Engineer: The target is a carrier domain-containing protein from an unclassified Frankia, possibly just one domain of it. Its sequence is: MRSVVREIARIELDGIDRTTTFTDLDLDSLTVVEIATAVEERLGSRMPADVLTDLATIGELESAVRRMAGGPDAVTSPAT

The starting binder is an antibody Fv, numbered sequentially along each chain: VH: QVQLVQSGAEVKKPGSSVKVSCKASGGTLKNSSISWVRQAPGQGLEWMGGIRRKYGRTNYAQKFQGRVTITADESSAYMELSSLRSEDTAVYYCATLEKTGLASPIAYWGQGTLVTVSS VL: DIQMTQSPSTLSASVGDRVTITCRASQNIIAFLAWYQQKPGKAPNLLIYKASTLQTGVPSRFSGSGSGTEFTLTISSLQPDDLATYYCQQGLGYYTFGQGTKVEVK

Here is the predicted structure of the unmutated complex.
């Protein structure tokens, strides 16, 4: 995820709080969708549309990506 | 819920400019995304542009690029349309988003400002 | 620009009828779709966002469905208060409205 955000949005996520919003990072919906699509391709897994439309923060994006990487072995996300 | 109050109706000559204001009643627009949408008589809604994020980033519809300027301060937003033509006669709305994530819809509309462009 | 096309442009129906309005996007907008109701002389009101989520205070006879490029607004039993023009709006790439559908009573 971090490499995809750096490549597409040119933002380094090191030290960025999980509660940081996409608005705080000056990211529009198209850019966030582009990031999610690139992650889907790398993981071979799809983010549900309702999850995608509800994303507001970096932490939420990270948690959604971790669920995709967990596949059918659903994992508990860190509490946010 | 935010209430948006717009400036009053205006009558303008072709070639002039108009600036419509939009003020948050009982609150602030500092961290709001504000869109401007117009509607010509008997016609549909047309998004003109917006100012989003607290950093003042603007985006304009291609049709209005070069003629529209959107600005904001802590309590108010402004839309200025230059080089007015008769087809710019419309009701101009300001509106803010319902924050629901990436798919945040335009939800809270001002009352509208009629701008009439006539010779 | 993402273009939104509504059909029909005008619809006549009786009170109690099921009404269906369709909106097509020129490209995949996932579920970044909202529906608005506008009565004459008034600002638009948000009905539905995220294609199918009902805004607070909107009667349950309104529902939305669809994803990708095709979306539907349904009024299960038309009421006199529902006589209005309805607009779809994509919110993925800036904002674009459909041309509107005027609902009239027979």
């Amino acid at each position: 995820m971090r490499s995809v955000v750096r490549e597409i949005a040119r933002i380094e996520l090191d030290g960025i709080d999980r509660t940081t919003t996409f608005t705080d990072l000056d990211l529009d919906s198209l850019t966030v969708v582009e990031i999610a699509t690139a992650v889907e391709e790398r993981l071979g897994s799809r983010m549900p549309a309702d999850v995608l439309t509800d994303l507001a923060t970096i932490g939420e994006l990270e948690s959604a990506v971790r669920r995709m990487a967990g596949g059918p072995d659903a994992v508990t996300s860190p509490a946010t | 819920q935010v209430q948006l109050v717009q400036s009053g109706a205006e009558v303008k000559k072709p070639g002039s400019s108009v600036k419509v204001s939009c003020k948050a009643s009982g609150g602030t627009l500092k961290n709001s995304s504000i869109s401007w949408v117009r509607q010509a008589p008997g016609q549909g809604l047309e998004w003109m542009g917006g100012i989003r994020r607290k950093y003042g980033r603007t985006n304009y519809a291609q049709k209005f690029q070069g003629r529209v300027t959107i600005t904001a301060d802590e309590s108010s937003a402004y839309m200025e349309l230059s080089s007015l033509r008769s087809e710019d006669t419309a009701v101009y709305y300001c509106a803010t988003l319902e924050k629901t994530g990436l798919a945040s819809p335009i939800a809270y509309w001002g009352q509208g400002t009629l701008v009439t462009v006539s010779s | 620009d993402i273009q939104m096309t509504q059909s029909p442009s005008t619809l006549s129906a009786s009170v109690g009828d099921r009404v269906t309005i369709t909106c097509r996007a020129s490209q995949n907008i996932i579920a970044f779709l909202a529906w608005y109701q506008q009565k004459p002389g008034k600002a638009p009101n948000l009905l539905i966002y995220k294609a199918s989520t009902l805004q607070t205070g909107v009667p349950s006879r309104f529902s939305g469905s669809g994803s990708g490029t095709e979306f539907t607004l349904t009024i299960s039993s038309l009421q006199p208060d529902d006589l209005a023009t309805y607009y779809c709006q994509q919110g993925l790439g800036y904002y674009t409205f459909g041309q509107g559908t005027k609902v009239e009573v027979k």

Where does it sit on the target?

Analyst: On a patch of helices and loops, roughly target Thr21 to Val33 and Ala49 to Ala56, that mixes hydrophobic side chains with small polar and acidic ones. I mark binder residues VH or VL; all others are the target's. Structures and binding outcomes alike are computed, with no experiment behind them.

Engineer: Taking that Fv as the template, what happens to binding with VH p.Thr100Ser and VH p.Gly101Val?

Analyst: It probably deteriorates, so the template stays. Both CDR-H3 positions only graze the target, before and after. Neighbouring VH Leu102 loses its backbone hydrogen bond with Thr53, despite gains elsewhere at Asp24 and Leu30. The loop may be shifting, but neither mutation can be singled out.

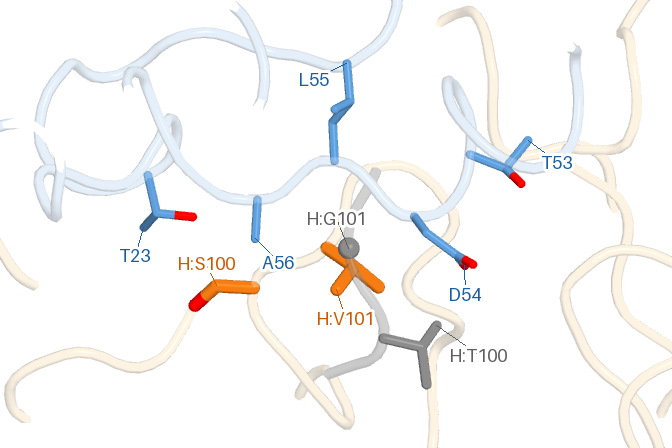
VH p.Thr100Ser and VH p.Gly101Val, with old side chains in gray, new ones in orange, and target Thr23, Thr53, Asp54, Leu55 and Ala56 in blue. Throughout, dashed lines are the polar contacts of just the one model drawn; the discussion ignores those that don't recur across predictions.

Engineer: Do VL p.Phe32Trp and VL p.Leu92Arg together reduce binding?

Analyst: Yes, predicted binding falls sharply. In the template, VL Phe32 lies against Val33 and Thr53, and VL Leu92 against Ser29, Leu30 and Val33. The variant cannot be placed reliably, so its contacts are unknown. Added bulk and charge plausibly suit this largely hydrophobic patch poorly.

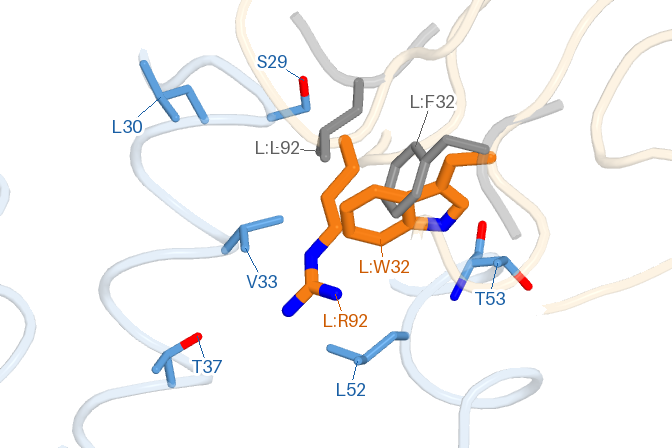
VL p.Phe32Trp and VL p.Leu92Arg with target Ser29, Leu30, Val33 and Thr53.

Engineer: Can VH p.Lys99His be regarded as beneficial?

Analyst: No, it is predicted to be inconsequential and is not kept. Neither lysine nor histidine makes a lasting target contact from this CDR-H3 position in the present background.

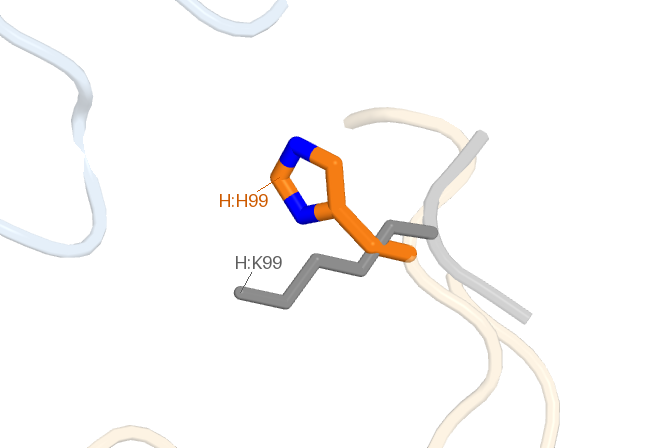
VH p.Lys99His, with no target residue near enough to draw.

Engineer: Is VH p.Leu102Ile a neutral change?

Analyst: Yes, about neutral in the prediction, and leucine stays. Both isomers nestle against Phe22, Val32 and Leu52. The variant gives up packing against Leu55 and the backbone hydrogen bonds from CDR-H3 to Thr53, but gains contacts at Ser29 and Asp24, which may compensate.

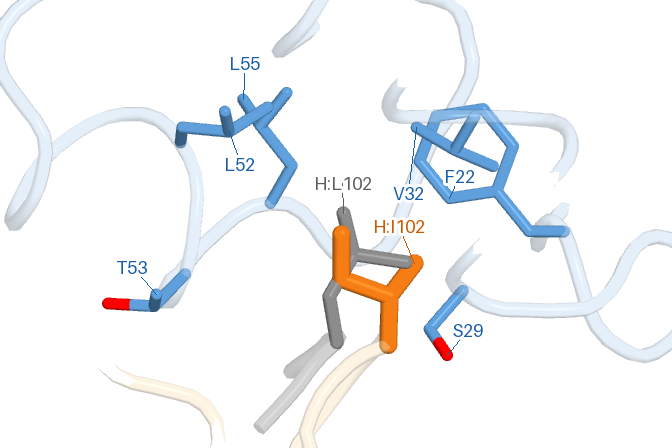
VH p.Leu102Ile among target Phe22, Ser29, Val32, Leu52, Thr53 and Leu55.

Engineer: Say what VH p.Arg57Ile with VL p.Phe32Tyr does to the interaction.

Analyst: The pair is expected to loosen it greatly, and no dependable bound arrangement emerges. VH Arg57 in CDR-H2 forms a salt bridge with Asp26 and a hydrogen bond to its backbone, which an isoleucine side chain cannot do. The tyrosine adds a hydroxyl to the ring facing Val33 and Thr53. Either mutation could be responsible.

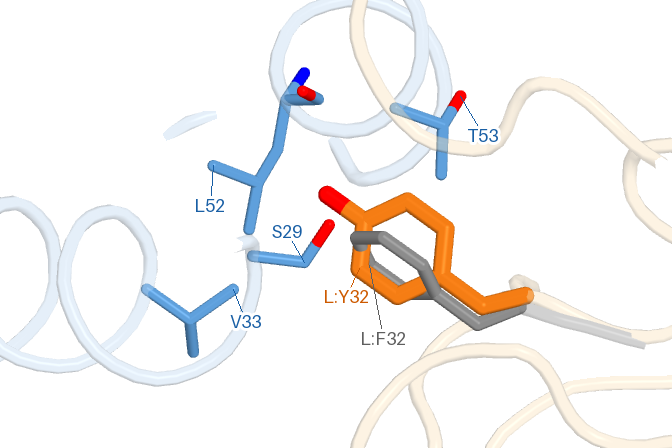
VL p.Phe32Tyr, laid onto the earlier design's pose, with target Ser29, Val33, Leu52 and Thr53.

Engineer: What happens when the binder carries VH p.Ala103Ile and VL p.Gly91Asp?

Analyst: Binding probably improves, and this becomes the template. VH Ile103 rests on Thr53 as the alanine does, though without the backbone hydrogen bond, while VL position 91 only brushes Ser29 either way. VL Phe32 gains packing with Ser29, and VL Lys50 loses it with Thr53. A larger side chain may cover Thr53 better, but the credit belongs to the pair.

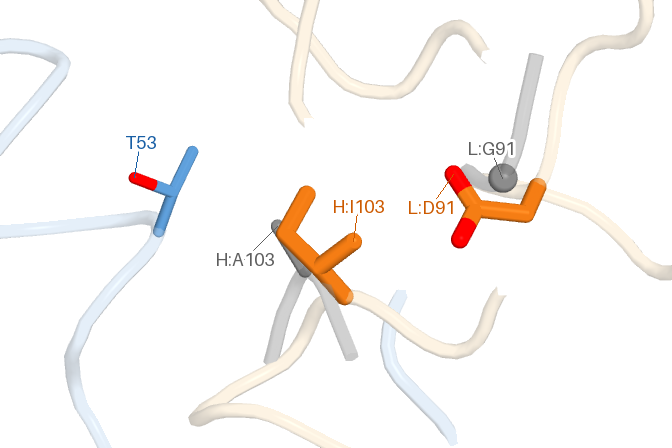
VH p.Ala103Ile and VL p.Gly91Asp with target Thr53.

Engineer: Does VH p.Ser104Tyr reduce binding?

Analyst: Yes, by a large predicted margin. The serine has no stable target contact, whereas tyrosine hydrogen-bonds to Thr23, and VL Lys50 regains Thr53. However, VL Phe32 and VL Leu92 both lose their packing with Ser29. The bulky ring in CDR-H3 may win its bond at the cost of unsettling VL.

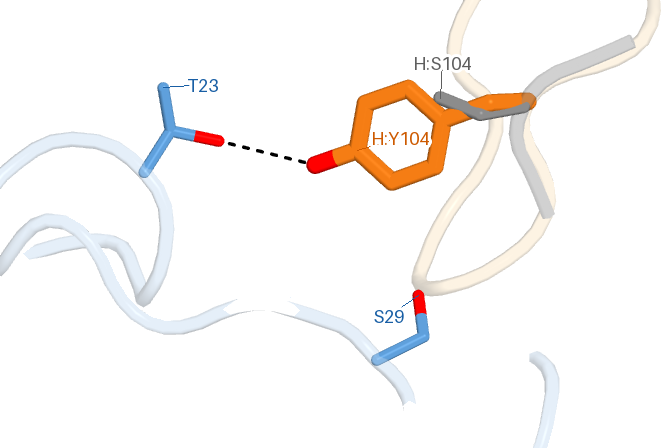
VH p.Ser104Tyr with target Thr23 and Ser29.

Engineer: Can VH p.Gly101Leu be counted as beneficial?

Analyst: No, it is computed to be highly detrimental, leaving no trustworthy placement on the target. The glycine skims the stretch from Thr53 to Ala56. With the earlier valine variant also faring worse, I infer that this spot has little room for a side chain or needs glycine's flexibility.

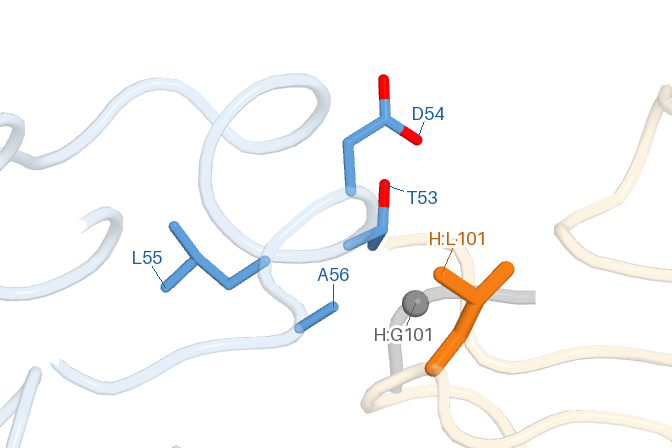
VH p.Gly101Leu beside target Thr53, Asp54, Leu55 and Ala56.

Engineer: Is VH p.Pro105Phe neutral as far as binding goes?

Analyst: No, it is predicted to be beneficial, and it joins the template. Neither residue touches the target consistently, so the contacts do not explain the gain. Replacing a rigid proline might let CDR-H3 settle differently.

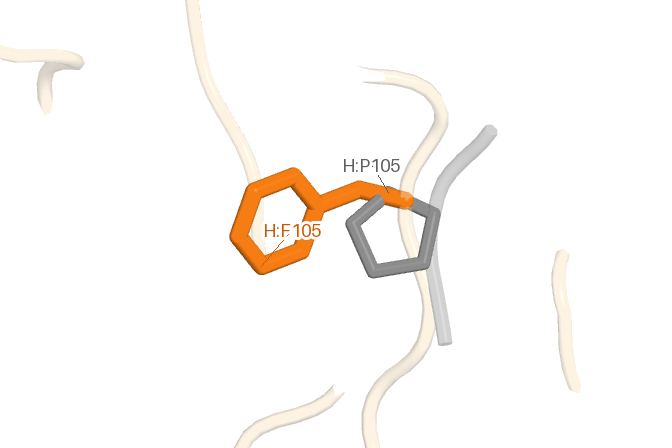
VH p.Pro105Phe, with no target residue close enough to show.

Engineer: Tell me what VL p.Ile30Phe does to the interaction.

Analyst: It loosens the modelled interaction, so isoleucine stays. From CDR-L1, isoleucine meets Val33 and Ala49; phenylalanine keeps Val33 but trades Ala49 for Leu52. Both side chains are hydrophobic, which suggests that shape makes the difference.

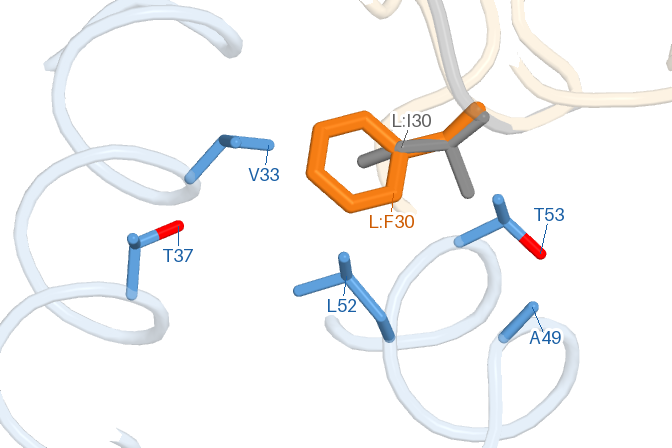
VL p.Ile30Phe with target Val33, Thr37, Ala49, Leu52 and Thr53.

Engineer: What happens to binding with VL p.Leu92Ala?

Analyst: It probably deteriorates a great deal. This CDR-L3 leucine spans Ser29, Leu30 and Val33. Alanine makes backbone hydrogen bonds with Ser29 and Leu30 but packs only against Leu30, and CDR-H2 loses contacts with Thr23, Asp24 and Asp26. The backbone bonds apparently cannot replace leucine's hydrophobic reach.

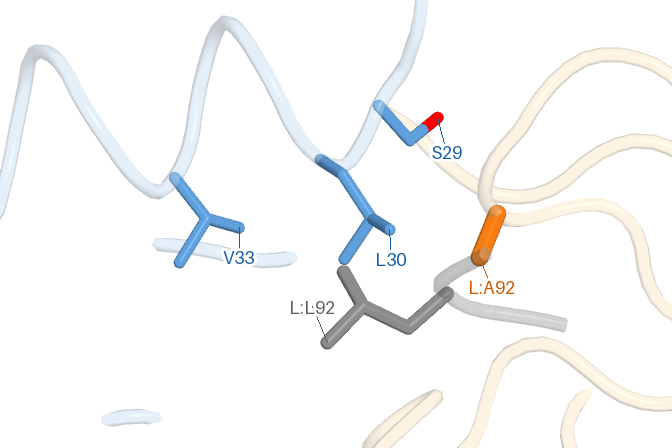
VL p.Leu92Ala with target Ser29, Leu30 and Val33.

Engineer: Does VH p.Arg52Lys combined with VH p.Leu102Ile reduce binding?

Analyst: Yes, it reduces predicted binding. VH Arg52 in CDR-H2 forms a salt bridge with Asp26, whereas lysine merely grazes Asp28. Isoleucine keeps the leucine's contacts except the packing with Ser29, and VH Tyr55 exchanges its Thr23 contact and Asp24 hydrogen bond for packing against Asp26. The isoleucine is neutral alone, but in an earlier template, so the lysine cannot be blamed with certainty.

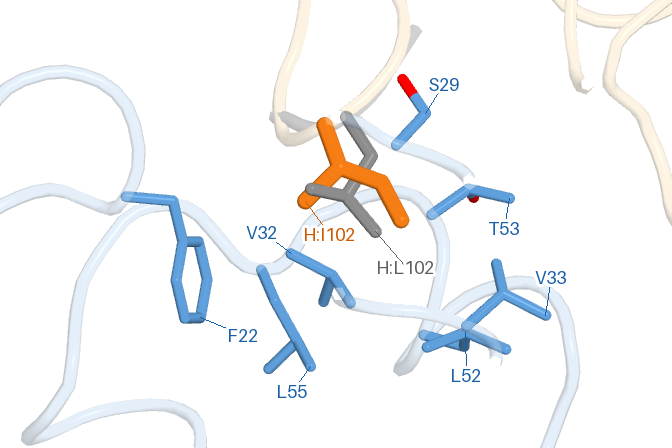
VH p.Leu102Ile with target Phe22, Ser29, Val32, Leu52, Thr53 and Leu55.

Engineer: Can VH p.Leu102His be regarded as beneficial for engaging the target?

Analyst: No, it is expected to be strongly detrimental. Histidine adds hydrogen bonds to Ser29 and the Leu52 backbone, but loses leucine's packing with Leu52 and Thr53 and the backbone bond with Thr53. VH Ile103 and VH Tyr55 lose contacts too. A polar ring seems a poor match for the hydrophobic cluster around Phe22, Val32 and Leu52.

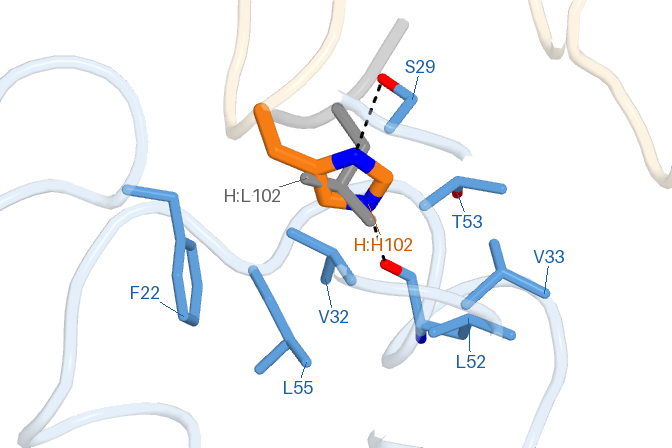
VH p.Leu102His among target Phe22, Ser29, Val32, Leu52, Thr53 and Leu55.

Engineer: Is VH p.Tyr55His a neutral change?

Analyst: Yes, it is modelled as roughly neutral, and tyrosine stays. Tyrosine leans on Thr23 and Asp24 and hydrogen-bonds to the latter, while histidine retains only Thr23. Those Asp24 contacts therefore look dispensable.

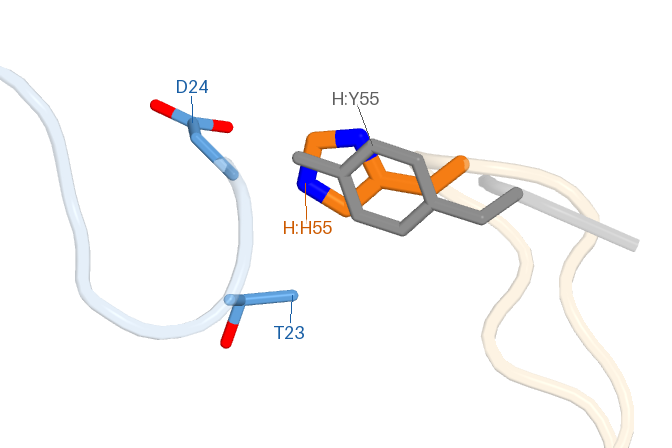
VH p.Tyr55His with target Thr23 and Asp24.

Engineer: Say what VL p.Phe32Asn does to the interaction.

Analyst: It is predicted to loosen it severely. The CDR-L1 ring covers Ser29, Val33 and Thr53, whereas the smaller, polar asparagine scarcely reaches Ser29 and Thr53. VL Leu92 also comes off Val33, and VH Arg57 loses packing with Asp26. Uncovering hydrophobic Val33 is a likely part of the cost.

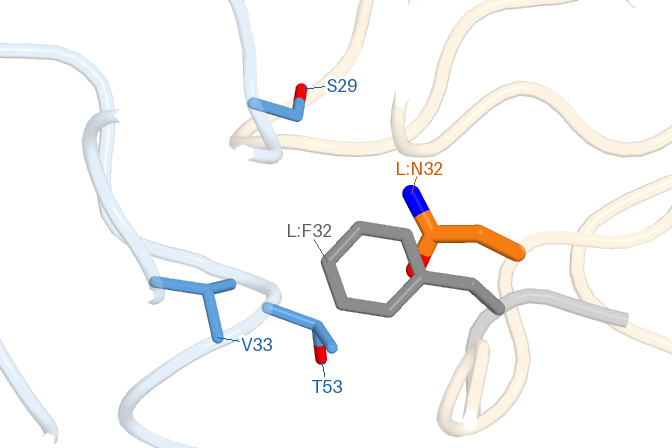
VL p.Phe32Asn with target Ser29, Val33 and Thr53.

Engineer: What happens when the binder carries VH p.Ile106Phe?

Analyst: Binding probably improves, and the mutation enters the template. Neither side chain holds a persistent contact with the target, so the contacts offer no explanation. The ring could support CDR-H3 from within the antibody, but that is conjecture.

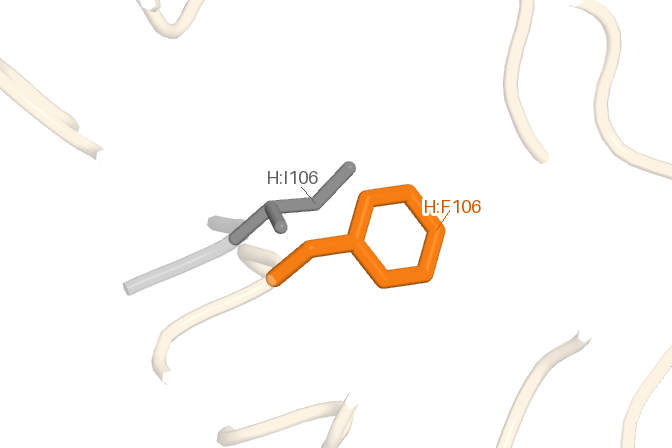
VH p.Ile106Phe, with no target residue within drawing range.

Engineer: Does VH p.Arg52Asp reduce binding?

Analyst: No, predicted binding holds, though the template keeps arginine. Reversing the charge removes this residue's salt bridge with Asp26 and leaves only a glancing touch on Thr23. VH Arg57 gains a hydrogen bond to the Asp24 backbone, perhaps compensating. Loss of that bridge alone is thus a weak explanation for the earlier lysine variant's decline.

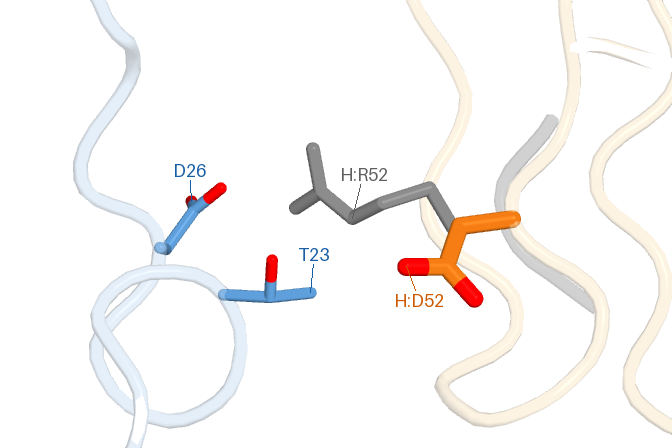
VH p.Arg52Asp with target Thr23 and Asp26.

Engineer: Can VH p.Tyr55Phe with VH p.Leu102Ser be considered beneficial?

Analyst: No, the pair is computed to be very detrimental. VH Phe55 still rests on Asp24 but loses the hydrogen bond and the Thr23 contact. VH Ser102 keeps the backbone bonds and adds a bond to Leu55, yet gives up packing with Phe22, Ser29, Val32 and Leu52. VH Lys99 also loses a hydrogen bond it makes to Ser29 in this template. Lost hydrophobic packing is a plausible cause, although the mutations are not separated.

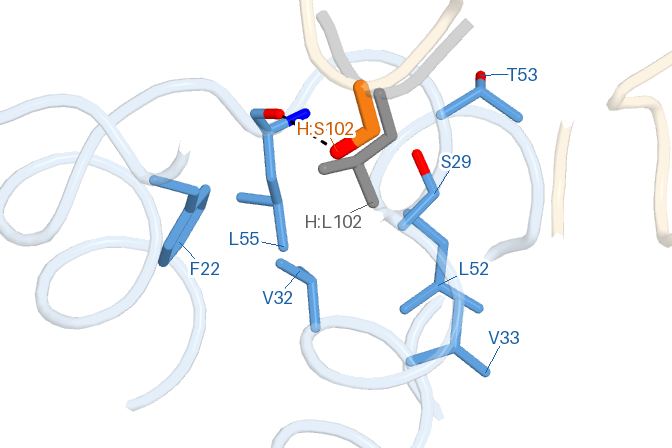
VH p.Leu102Ser among target Phe22, Ser29, Val32, Leu52, Thr53 and Leu55.

Engineer: Which design comes out best overall?

Analyst: The one carrying VH p.Ala103Ile, VH p.Pro105Phe, VH p.Ile106Phe and VL p.Gly91Asp. Its predicted binding is far better than the starting Fv's, and its interface is modelled with confidence. Its sequence is: VH: QVQLVQSGAEVKKPGSSVKVSCKASGGTLKNSSISWVRQAPGQGLEWMGGIRRKYGRTNYAQKFQGRVTITADESSAYMELSSLRSEDTAVYYCATLEKTGLISFFAYWGQGTLVTVSS VL: DIQMTQSPSTLSASVGDRVTITCRASQNIIAFLAWYQQKPGKAPNLLIYKASTLQTGVPSRFSGSGSGTEFTLTISSLQPDDLATYYCQQDLGYYTFGQGTKVEVK

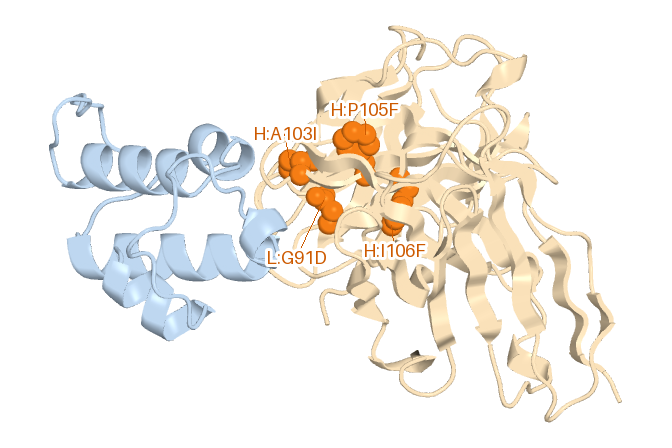
The whole final complex, with the target pale blue, the binder pale orange, and side chains that differ from the start as orange spheres.

Engineer: What does this target want from a binder?

Analyst: The predictions favor a well-fitted hydrophobic centre. VH position 102 suits leucine, or isoleucine in at least the starting background, against Phe22, Val32 and Leu52, with its backbone bonded to the target. Beside it, VL Ile30, VL Phe32 and VL Leu92 surround Val33 with a branched aliphatic side chain, a plain aromatic ring and another aliphatic one. They also favor glycine at VH 101, VH Ile103 on Thr53 in combination with VL Asp91, and phenylalanines at VH 105 and 106, which seem to act indirectly.

Around that centre, VH Arg57 pairs with Asp26 and VL Lys50 with Asp54, though no variant isolates their worth, and VH 52 and 55 tolerate some change. The predictions disfavor small or polar replacements in the hydrophobic centre, and extra bulk at VH 101, VH 104 or VL 30. They also count against buying new hydrogen bonds at the cost of central packing.